The target is a chemotaxis protein, or possibly one domain of it.

Target sequence: MPLPIVIADDSLLARKLLTKALPGGWDVEVTYAANGREALALYRDGKASVMFLDLTMPDMSGYQVLETLRHEDLNTFVIVVSADIQPQAQARVRELGAIAFVAKPVTSEALLPILKEYGLYA

The binder is an antibody Fv.

Starting sequences: VH: QVQLQQPGAELVKPGASVKMSCKASGYDITSYAMTWVKQRPGQGLEWIGDINPYSGRTNYNEKFKSKATLTVDTSSSTAYMQLRSLTSEDSAVYYCARSDRGGPRFLQPLAYWGQGTSVTVSS VL: DIVLTQSPVSLAVSLGQRATISCRASESDPYPFLQSMYWYQQKPGQAPKLLIYRVSKLESGIPARFSGSGSRTDFTLTIHPVEADDVATYYCQQQNGSPSTFGGGTKLEIK

Computed backbone of the complex, before any changes:
Amino acid sequence: MPLPIVIADDSLLARKLLTKALPGGWDVEVTYAANGREALALYRDGKASVMFLDLTMPDMSGYQVLETLRHEDLNTFVIVVSADIQPQAQARVRELGAIAFVAKPVTSEALLPILKEYGLYA
Amino acid sequence: QVQLQQPGAELVKPGASVKMSCKASGYDITSYAMTWVKQRPGQGLEWIGDINPYSGRTNYNEKFKSKATLTVDTSSSTAYMQLRSLTSEDSAVYYCARSDRGGPRFLQPLAYWGQGTSVTVSS
Amino acid sequence: DIVLTQSPVSLAVSLGQRATISCRASESDPYPFLQSMYWYQQKPGQAPKLLIYRVSKLESGIPARFSGSGSRTDFTLTIHPVEADDVATYYCQQQNGSPSTFGGGTKLEIK
Repeated sequence: MPLPIVIADDSLLARKLLTKALPGGWDVEVTYAANGREALALYRDGKASVMFLDLTMPDMSGYQVLETLRHEDLNTFVIVVSADIQPQAQARVRELGAIAFVAKPVTSEALLPILKEYGLYA
Repeated sequence: QVQLQQPGAELVKPGASVKMSCKASGYDITSYAMTWVKQRPGQGLEWIGDINPYSGRTNYNEKFKSKATLTVDTSSSTAYMQLRSLTSEDSAVYYCARSDRGGPRFLQPLAYWGQGTSVTVSS
Repeated sequence: DIVLTQSPVSLAVSLGQRATISCRASESDPYPFLQSMYWYQQKPGQAPKLLIYRVSKLESGIPARFSGSGSRTDFTLTIHPVEADDVATYYCQQQNGSPSTFGGGTKLEIK
């Protein structure tokens, strides 16, 4: 069965670019969220075995999504995707349970090592 | 330095209850789930359940759901397991354990272990 | 529940030789990427010690002579070369299904 993943970003262009950066031949079923509430709804619906999570979204930030997931026992691989490359931001998302941080613009070269490390891609 | 301190032994009577502690030091207890594992003499390991100390949420092996209660006192950095209606089948060593990292529950290898509490149920 | 069957129940291996321990799961991982198989070493009177996480990843501080492999239902812990300090019981654990379960253990002795 294809691996259900969520791409959560309020930018349509960002969602399309990340989708194109996914490695070829990765057997996934992508669902999109434009905000944190949609991301959590998709997670609770079992559609987020992996979540690519933007930090800056309206209404509910990616940090608030991570905090909520942590309270619900964080049953998803969260890969944060953000333009904010400050070490403090990277450290905070790791503390909240993200497995990785990827700087925008996202590339396949940046994703592959992370996905292979966690057995998500062969 | 992460340490999980457990009392060494408990001698209890059938039908009674016992509440054992796991005192965490060297980290913030609210940052990681605490797992409990049973090992009967000469036998393998059984997962009892875990507790999220931040939220208090618990997950139990159905086999132990009516036997064990997991709690945490964050002010004393101590996790507890209470076993009730004790029988000879409950005589075992009970470990608390924690992963070495955050992340999804199913990716939490048990890297830190207490030395175990030996419970002996005798009449 | 996912039953983990370890084999052999015990083995004796000469110093410097290879020890091979098998763990077979009663069900395959429903998520191929979620090979949540772990290996622990336990010496008498001590708590278990994590050796291998996620099938094949070596825990920090564990010697490279320990290695793990496998997929689907068949998993292996290999110790090569075996040293005297390796006398212990070894357990596999899965965390892919609920409840998490452990194998029955394999006792390693030096012959």

The site combines helix residues such as R70, H71 and Y118, strand residues L3 and F77, and the loop around D73. Binder residues carry H: (heavy chain) or L: (light chain), target residues have no prefix, and numbering is sequential along each chain. Initially, CDR-H2 faces R70 through D73, CDR-H3 covers N75, F77 and Y118, CDR-L1 meets L3, F77 and L120, and CDR-L2 lies against E117 and Y118.

All structures here are models, so every effect on binding is a prediction, not a measurement. Each mutant is built from and compared with the reference, the best design so far.

## Position L:32

In CDR-L1, L:P32 has no lasting contact with the target. What does L:P32I do?

Predicted affinity holds about level, and the reference stands. Isoleucine finds no steady partner either, which probably explains why the replacement matters so little.

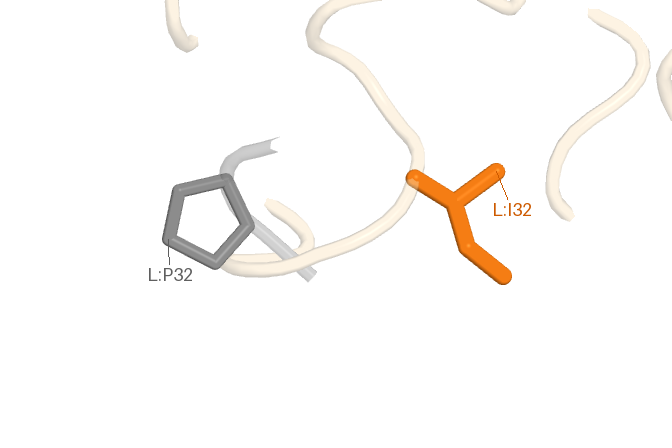
L:P32I has no target residue near enough to draw; close-ups show old side chains in gray, new ones in orange and target residues in blue. These views use one predicted model apiece and draw its polar contacts as dashes; a bond that most other predictions lack is treated as absent in the text.

## Positions H:33, H:103 and H:107

H:A33 in CDR-H1 has no steady partner, while in CDR-H3, H:G103 grazes L74 and G97 and H:L107 rests against F77 and Y118. How do H:A33I, H:G103L and H:L107P fare together?

The mutant scores below the reference and is dropped. Its placement is too uncertain to assign contacts. Added bulk or a proline-constrained loop could be responsible, but the effects cannot be separated.

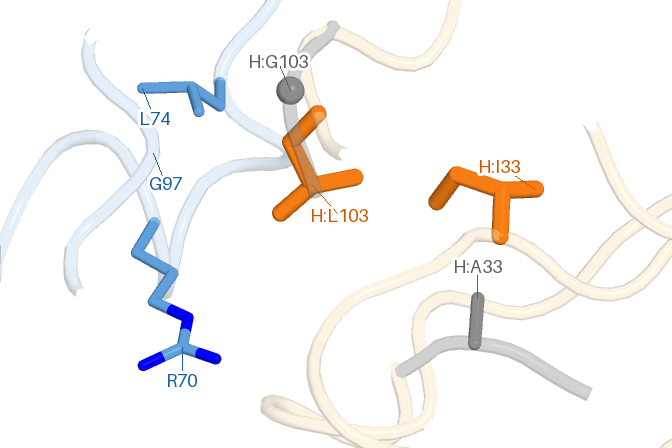
H:G103L and H:A33I are shown with target R70, L74 and G97.

## Position H:105

H:R105 in CDR-H3 only brushes D73, L74 and N75. What follows from H:R105Y?

Computed binding goes up, making this the new reference. Tyrosine lies against D73 and L74, and its backbone hydrogen-bonds to that of D73. The binder also shifts, bringing H:Y54 against R70 and H:P104 against N75, while H:F106 leaves F77. A closer fit to the D73 loop likely helps, though the repositioning may contribute too.

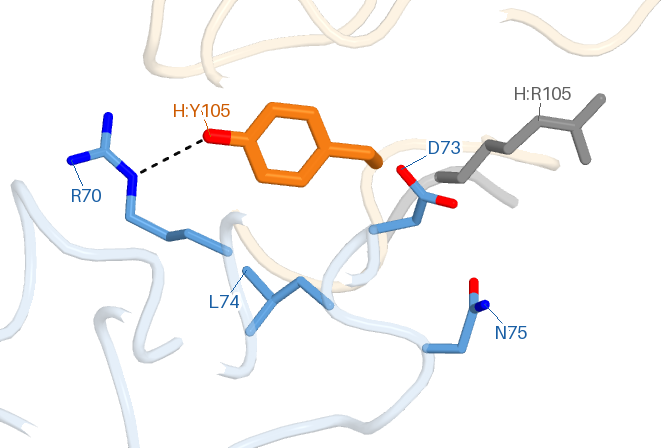
H:R105Y is shown with target R70, D73, L74 and N75.

## Positions H:28 and H:106

H:D28 in CDR-H1 sits near the similarly charged E95, and H:F106 in CDR-H3 now leans on D73. What is the effect of H:D28T with H:F106H?

Predicted affinity rises, and both replacements are carried forward. Threonine hydrogen-bonds to E95, while histidine only skims D73 and N75. Relief of charge repulsion is a plausible reason, although neither replacement is tested alone.

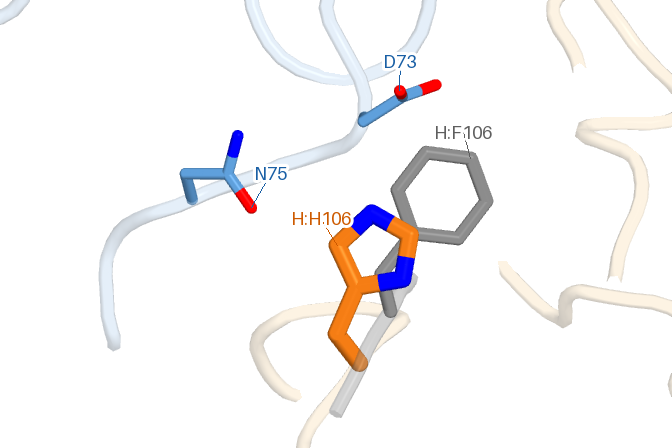
H:F106H is shown with target D73 and N75.

## Positions H:102 and L:31

H:G102 in CDR-H3 lightly touches G97, I99 and Y118, and L:Y31 in CDR-L1 covers M1, L3 and P4. Where do H:G102A and L:Y31L leave the design?

Computed binding is about unchanged, so the reference stays. Alanine settles against I99, while leucine keeps only L3. A gain may offset a loss, or both may be minor.

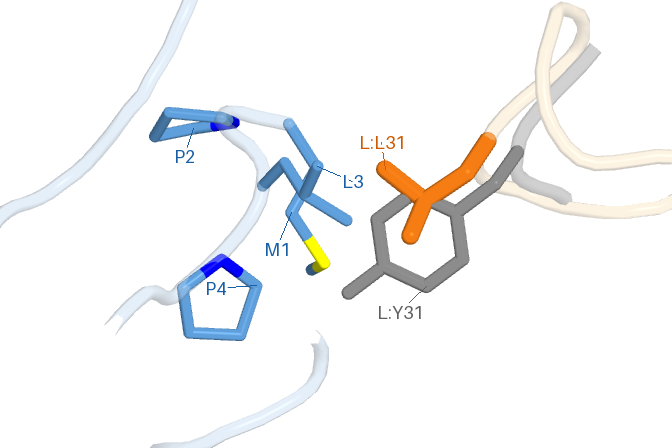
L:Y31L is shown with target M1, P2, L3 and P4.

## Positions H:52 and L:57

H:N52 in CDR-H2 hydrogen-bonds to D73 and the R70 backbone. L:K57 in CDR-L2 bonds to the K116 backbone and lies along E117. What happens with H:N52R and L:K57Y?

Predicted affinity falls, and neither is kept. Arginine forms a salt bridge with D73 and tyrosine meets G119, but the bonds to R70 and K116 disappear, as does the backbone bond from H:Y105 to D73. The new ion pair apparently cannot repay those losses, and a positive charge near R70 may add a cost.

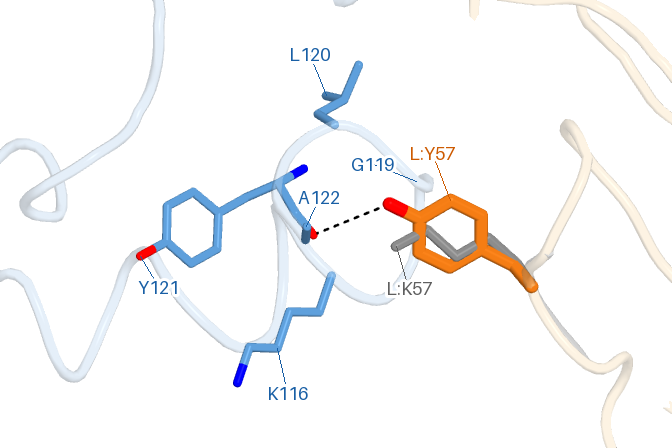
L:K57Y is shown with target K116, G119, L120, Y121 and A122.

## Position L:33

L:F33 in CDR-L1 nestles against L3 and L120. How does L:F33L compare?

It scores above the reference and takes its place. Leucine keeps both hydrophobic partners. Elsewhere, H:H106 gains a hydrogen bond to N75 and L:P30 a backbone bond to M1, though L:Y31 loses L3. The smaller, flexible side chain may let the surrounding loops seat better.

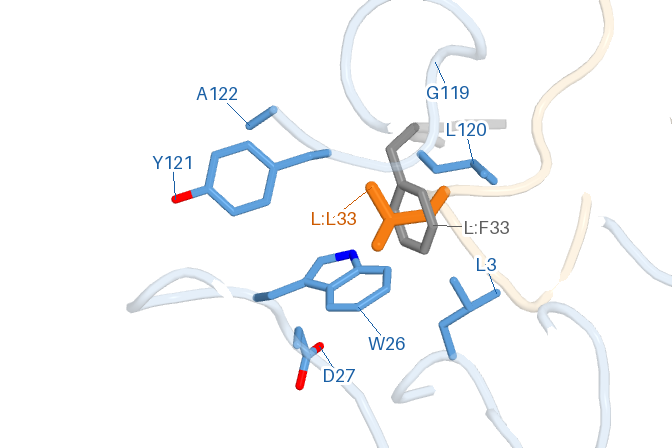
L:F33L is shown with target L3, W26, D27, G119, L120, Y121 and A122.

## Position H:105 again

H:Y105 lies against D73 and L74, with a backbone bond to D73. What does the reversion H:Y105R do?

Computed binding goes down sharply, so tyrosine stays. Arginine makes a salt bridge with D73, but the backbone bond and L74 contact vanish, and L:L34 leaves S49. In this setting, charge pairing seems a poor substitute for a close hold on the loop.

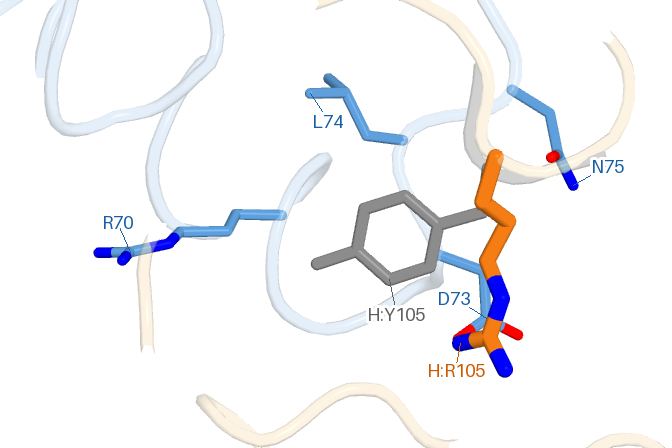
H:Y105R is shown with target R70, D73, L74 and N75.

## Positions H:103 and H:106

H:G103 lightly contacts L74, T76, F77, G97 and I99, and H:H106 sits against N75 and hydrogen-bonds to it. What comes of H:G103Y with H:H106L?

This mutant scores far below the reference and is set aside. Tyrosine finds no stable partner, although leucine stays against N75 and bonds to it through its backbone. H:Y105 loses both L74 and its backbone bond to D73, suggesting that a ring in place of glycine may displace CDR-H3.

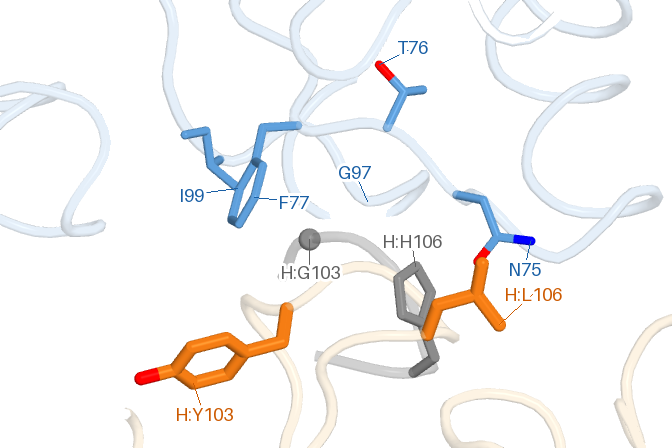
H:G103Y and H:H106L are shown with target N75, T76, F77, G97 and I99.

## Positions L:31, L:33 and L:53

L:Y31 covers M1, P2 and P4, L:L33 meets L3 and L120, and framework residue L:Y53 rests on Y118. How do L:Y31N, L:L33V and L:Y53M perform?

Predicted affinity falls, leaving the reference in place. Asparagine and valine make only glancing contacts, and methionine makes no steady one. H:H106 also lets go of N75, and L:P30 loses its bond to M1. Reduced hydrophobic coverage is the likely shared cause.

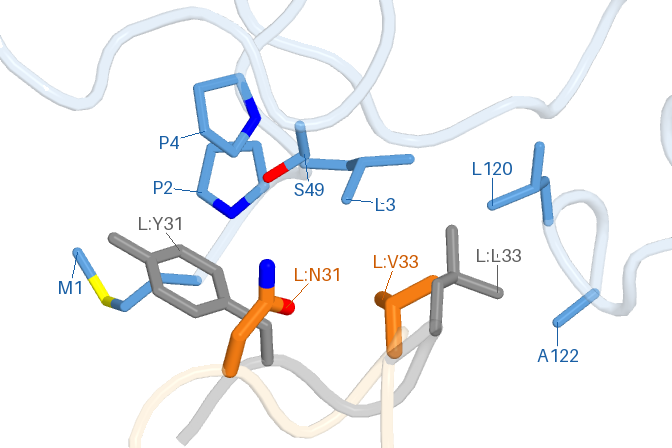
L:L33V and L:Y31N are shown with target M1, P2, L3, P4, S49, L120 and A122.

## Positions H:54, L:33 and L:34

H:Y54 in CDR-H2 lies across R70 and H71. In CDR-L1, L:L33 touches L3 and L120, and L:L34 touches L3 and S49. What results from H:Y54H, L:L33N and L:L34I?

Computed binding goes down steeply, and all are discarded. Histidine keeps R70 but not H71, asparagine bonds to the D27 backbone, and isoleucine contacts L3, F77 and L120. The bonds from L:P30 to M1 and L:R54 to G119 are lost. A polar residue may suit the hydrophobic patch poorly, though the smaller ring at H:54 could also matter.

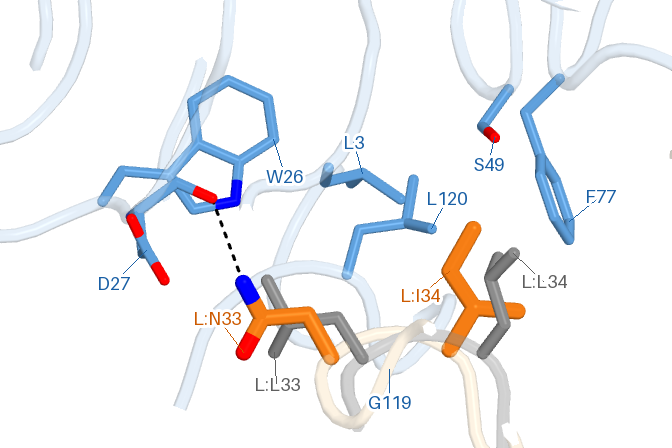
L:L33N and L:L34I are shown with target L3, W26, D27, S49, F77, G119 and L120.

## Positions H:54, H:105 and L:31

H:Y54 contacts R70 and H71, H:Y105 holds D73 and L74, and L:Y31 covers M1, P2 and P4. What happens under H:Y54Q, H:Y105H and L:Y31M?

Predicted affinity falls a long way, so the tyrosines remain. Glutamine hydrogen-bonds to R70 and still meets H71, but histidine merely brushes D73, and methionine only grazes L3 and S49. Loosening the D73 loop and the target's N-terminus together probably outweighs the new bond.

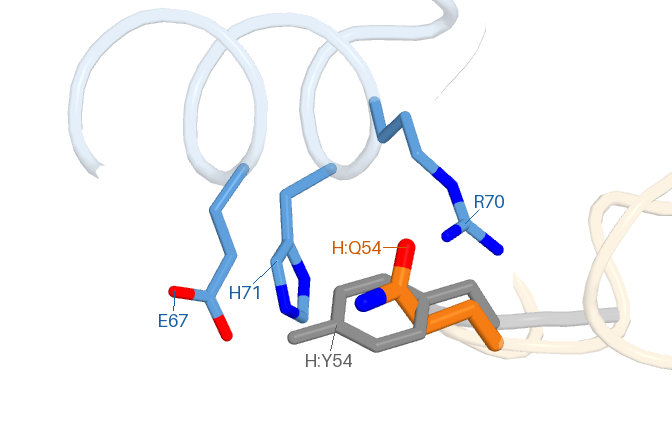
H:Y54Q is shown with target E67, R70 and H71.

## Positions H:52, H:105 and L:30

H:N52 hydrogen-bonds to D73 and the R70 backbone, H:Y105 holds D73 and L74, and L:P30 in CDR-L1 shares a backbone bond with M1. How do H:N52D, H:Y105R and L:P30K fare?

Computed binding goes up, and the mutant becomes the reference. Aspartate forms a salt bridge with R70, and lysine lies against M1. Arginine pairs with D73 and, unlike in the lone reversion, makes a backbone bond with L74. H:G103 gains a backbone bond with G97, and H:Y54 reaches L96. Matching both target charges may seat the loops so that arginine fits, but no single replacement can take the credit.

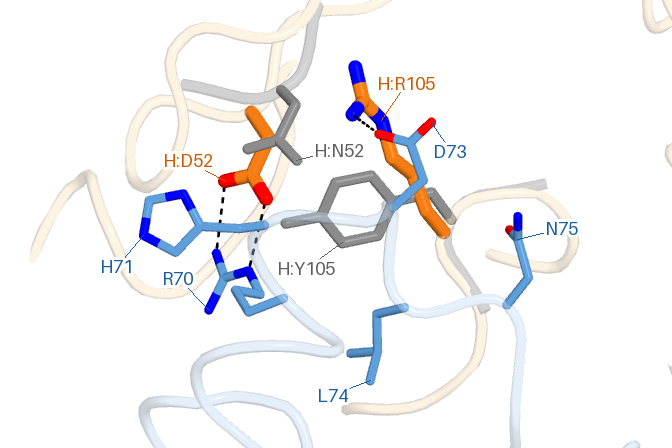
H:Y105R and H:N52D are shown with target R70, H71, D73, L74 and N75.

## Position H:103

H:G103 now shares a backbone hydrogen bond with G97. What does H:G103F do?

It scores below the reference and is not kept. Phenylalanine contacts R70, L74 and G97, but the bond to G97 goes, as does the one from H:R105 to L74. Glycine probably allows a close backbone approach that bulk prevents, consistent with the earlier leucine and tyrosine mutants.

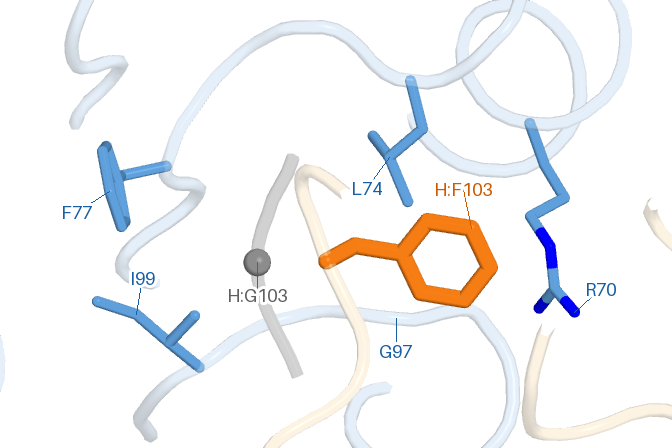
H:G103F is shown with target R70, L74, F77, G97 and I99.

## The resulting design

The best design overall carries H:D28T, H:N52D, H:F106H, L:P30K and L:F33L, with H:105 back at its original arginine. Its predicted affinity is far above the start's, and its interface is modeled with confidence.

Final sequences: VH: QVQLQQPGAELVKPGASVKMSCKASGYTITSYAMTWVKQRPGQGLEWIGDIDPYSGRTNYNEKFKSKATLTVDTSSSTAYMQLRSLTSEDSAVYYCARSDRGGPRHLQPLAYWGQGTSVTVSS VL: DIVLTQSPVSLAVSLGQRATISCRASESDKYPLLQSMYWYQQKPGQAPKLLIYRVSKLESGIPARFSGSGSRTDFTLTIHPVEADDVATYYCQQQNGSPSTFGGGTKLEIK

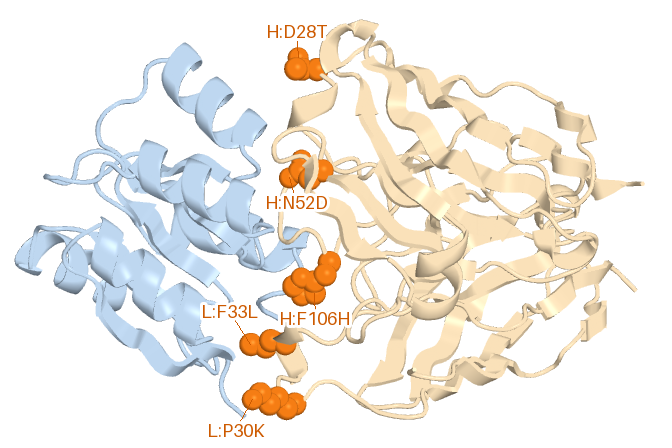
The final complex shows the target in pale blue, the binder in pale orange and side chains that differ from the start as orange spheres.

## What this target wants

The predictions favor complementary charges across R70 and D73, with H:D52 facing the former and H:R57 and H:R105 the latter. They also favor a CDR-H3 that hugs the target's backbone: glycine at H:103 beside G97, and a residue at H:105 that holds L74 as well as D73. Tyrosine does this in the earlier designs, whereas arginine does so only alongside H:D52 and L:K30.

Around that core, the best model has H:Y54 across R70, H71 and L96, H:H106 bonded to N75, and H:P104 and H:L107 against F77. The target's N-terminus appears to prefer hydrophobic cover, with leucine at L:33 and tyrosine or leucine at L:31. L:Y53, L:R54 and L:K57 supply hydrogen bonds to the backbone from K116 to G119.

The predictions argue against bulk at H:103 and against trading backbone bonds for a lone salt bridge to D73. More tentatively, since these were tested only in combinations, they disfavor an acid near E95, arginine at H:52, and small or polar side chains at L:31 and L:33.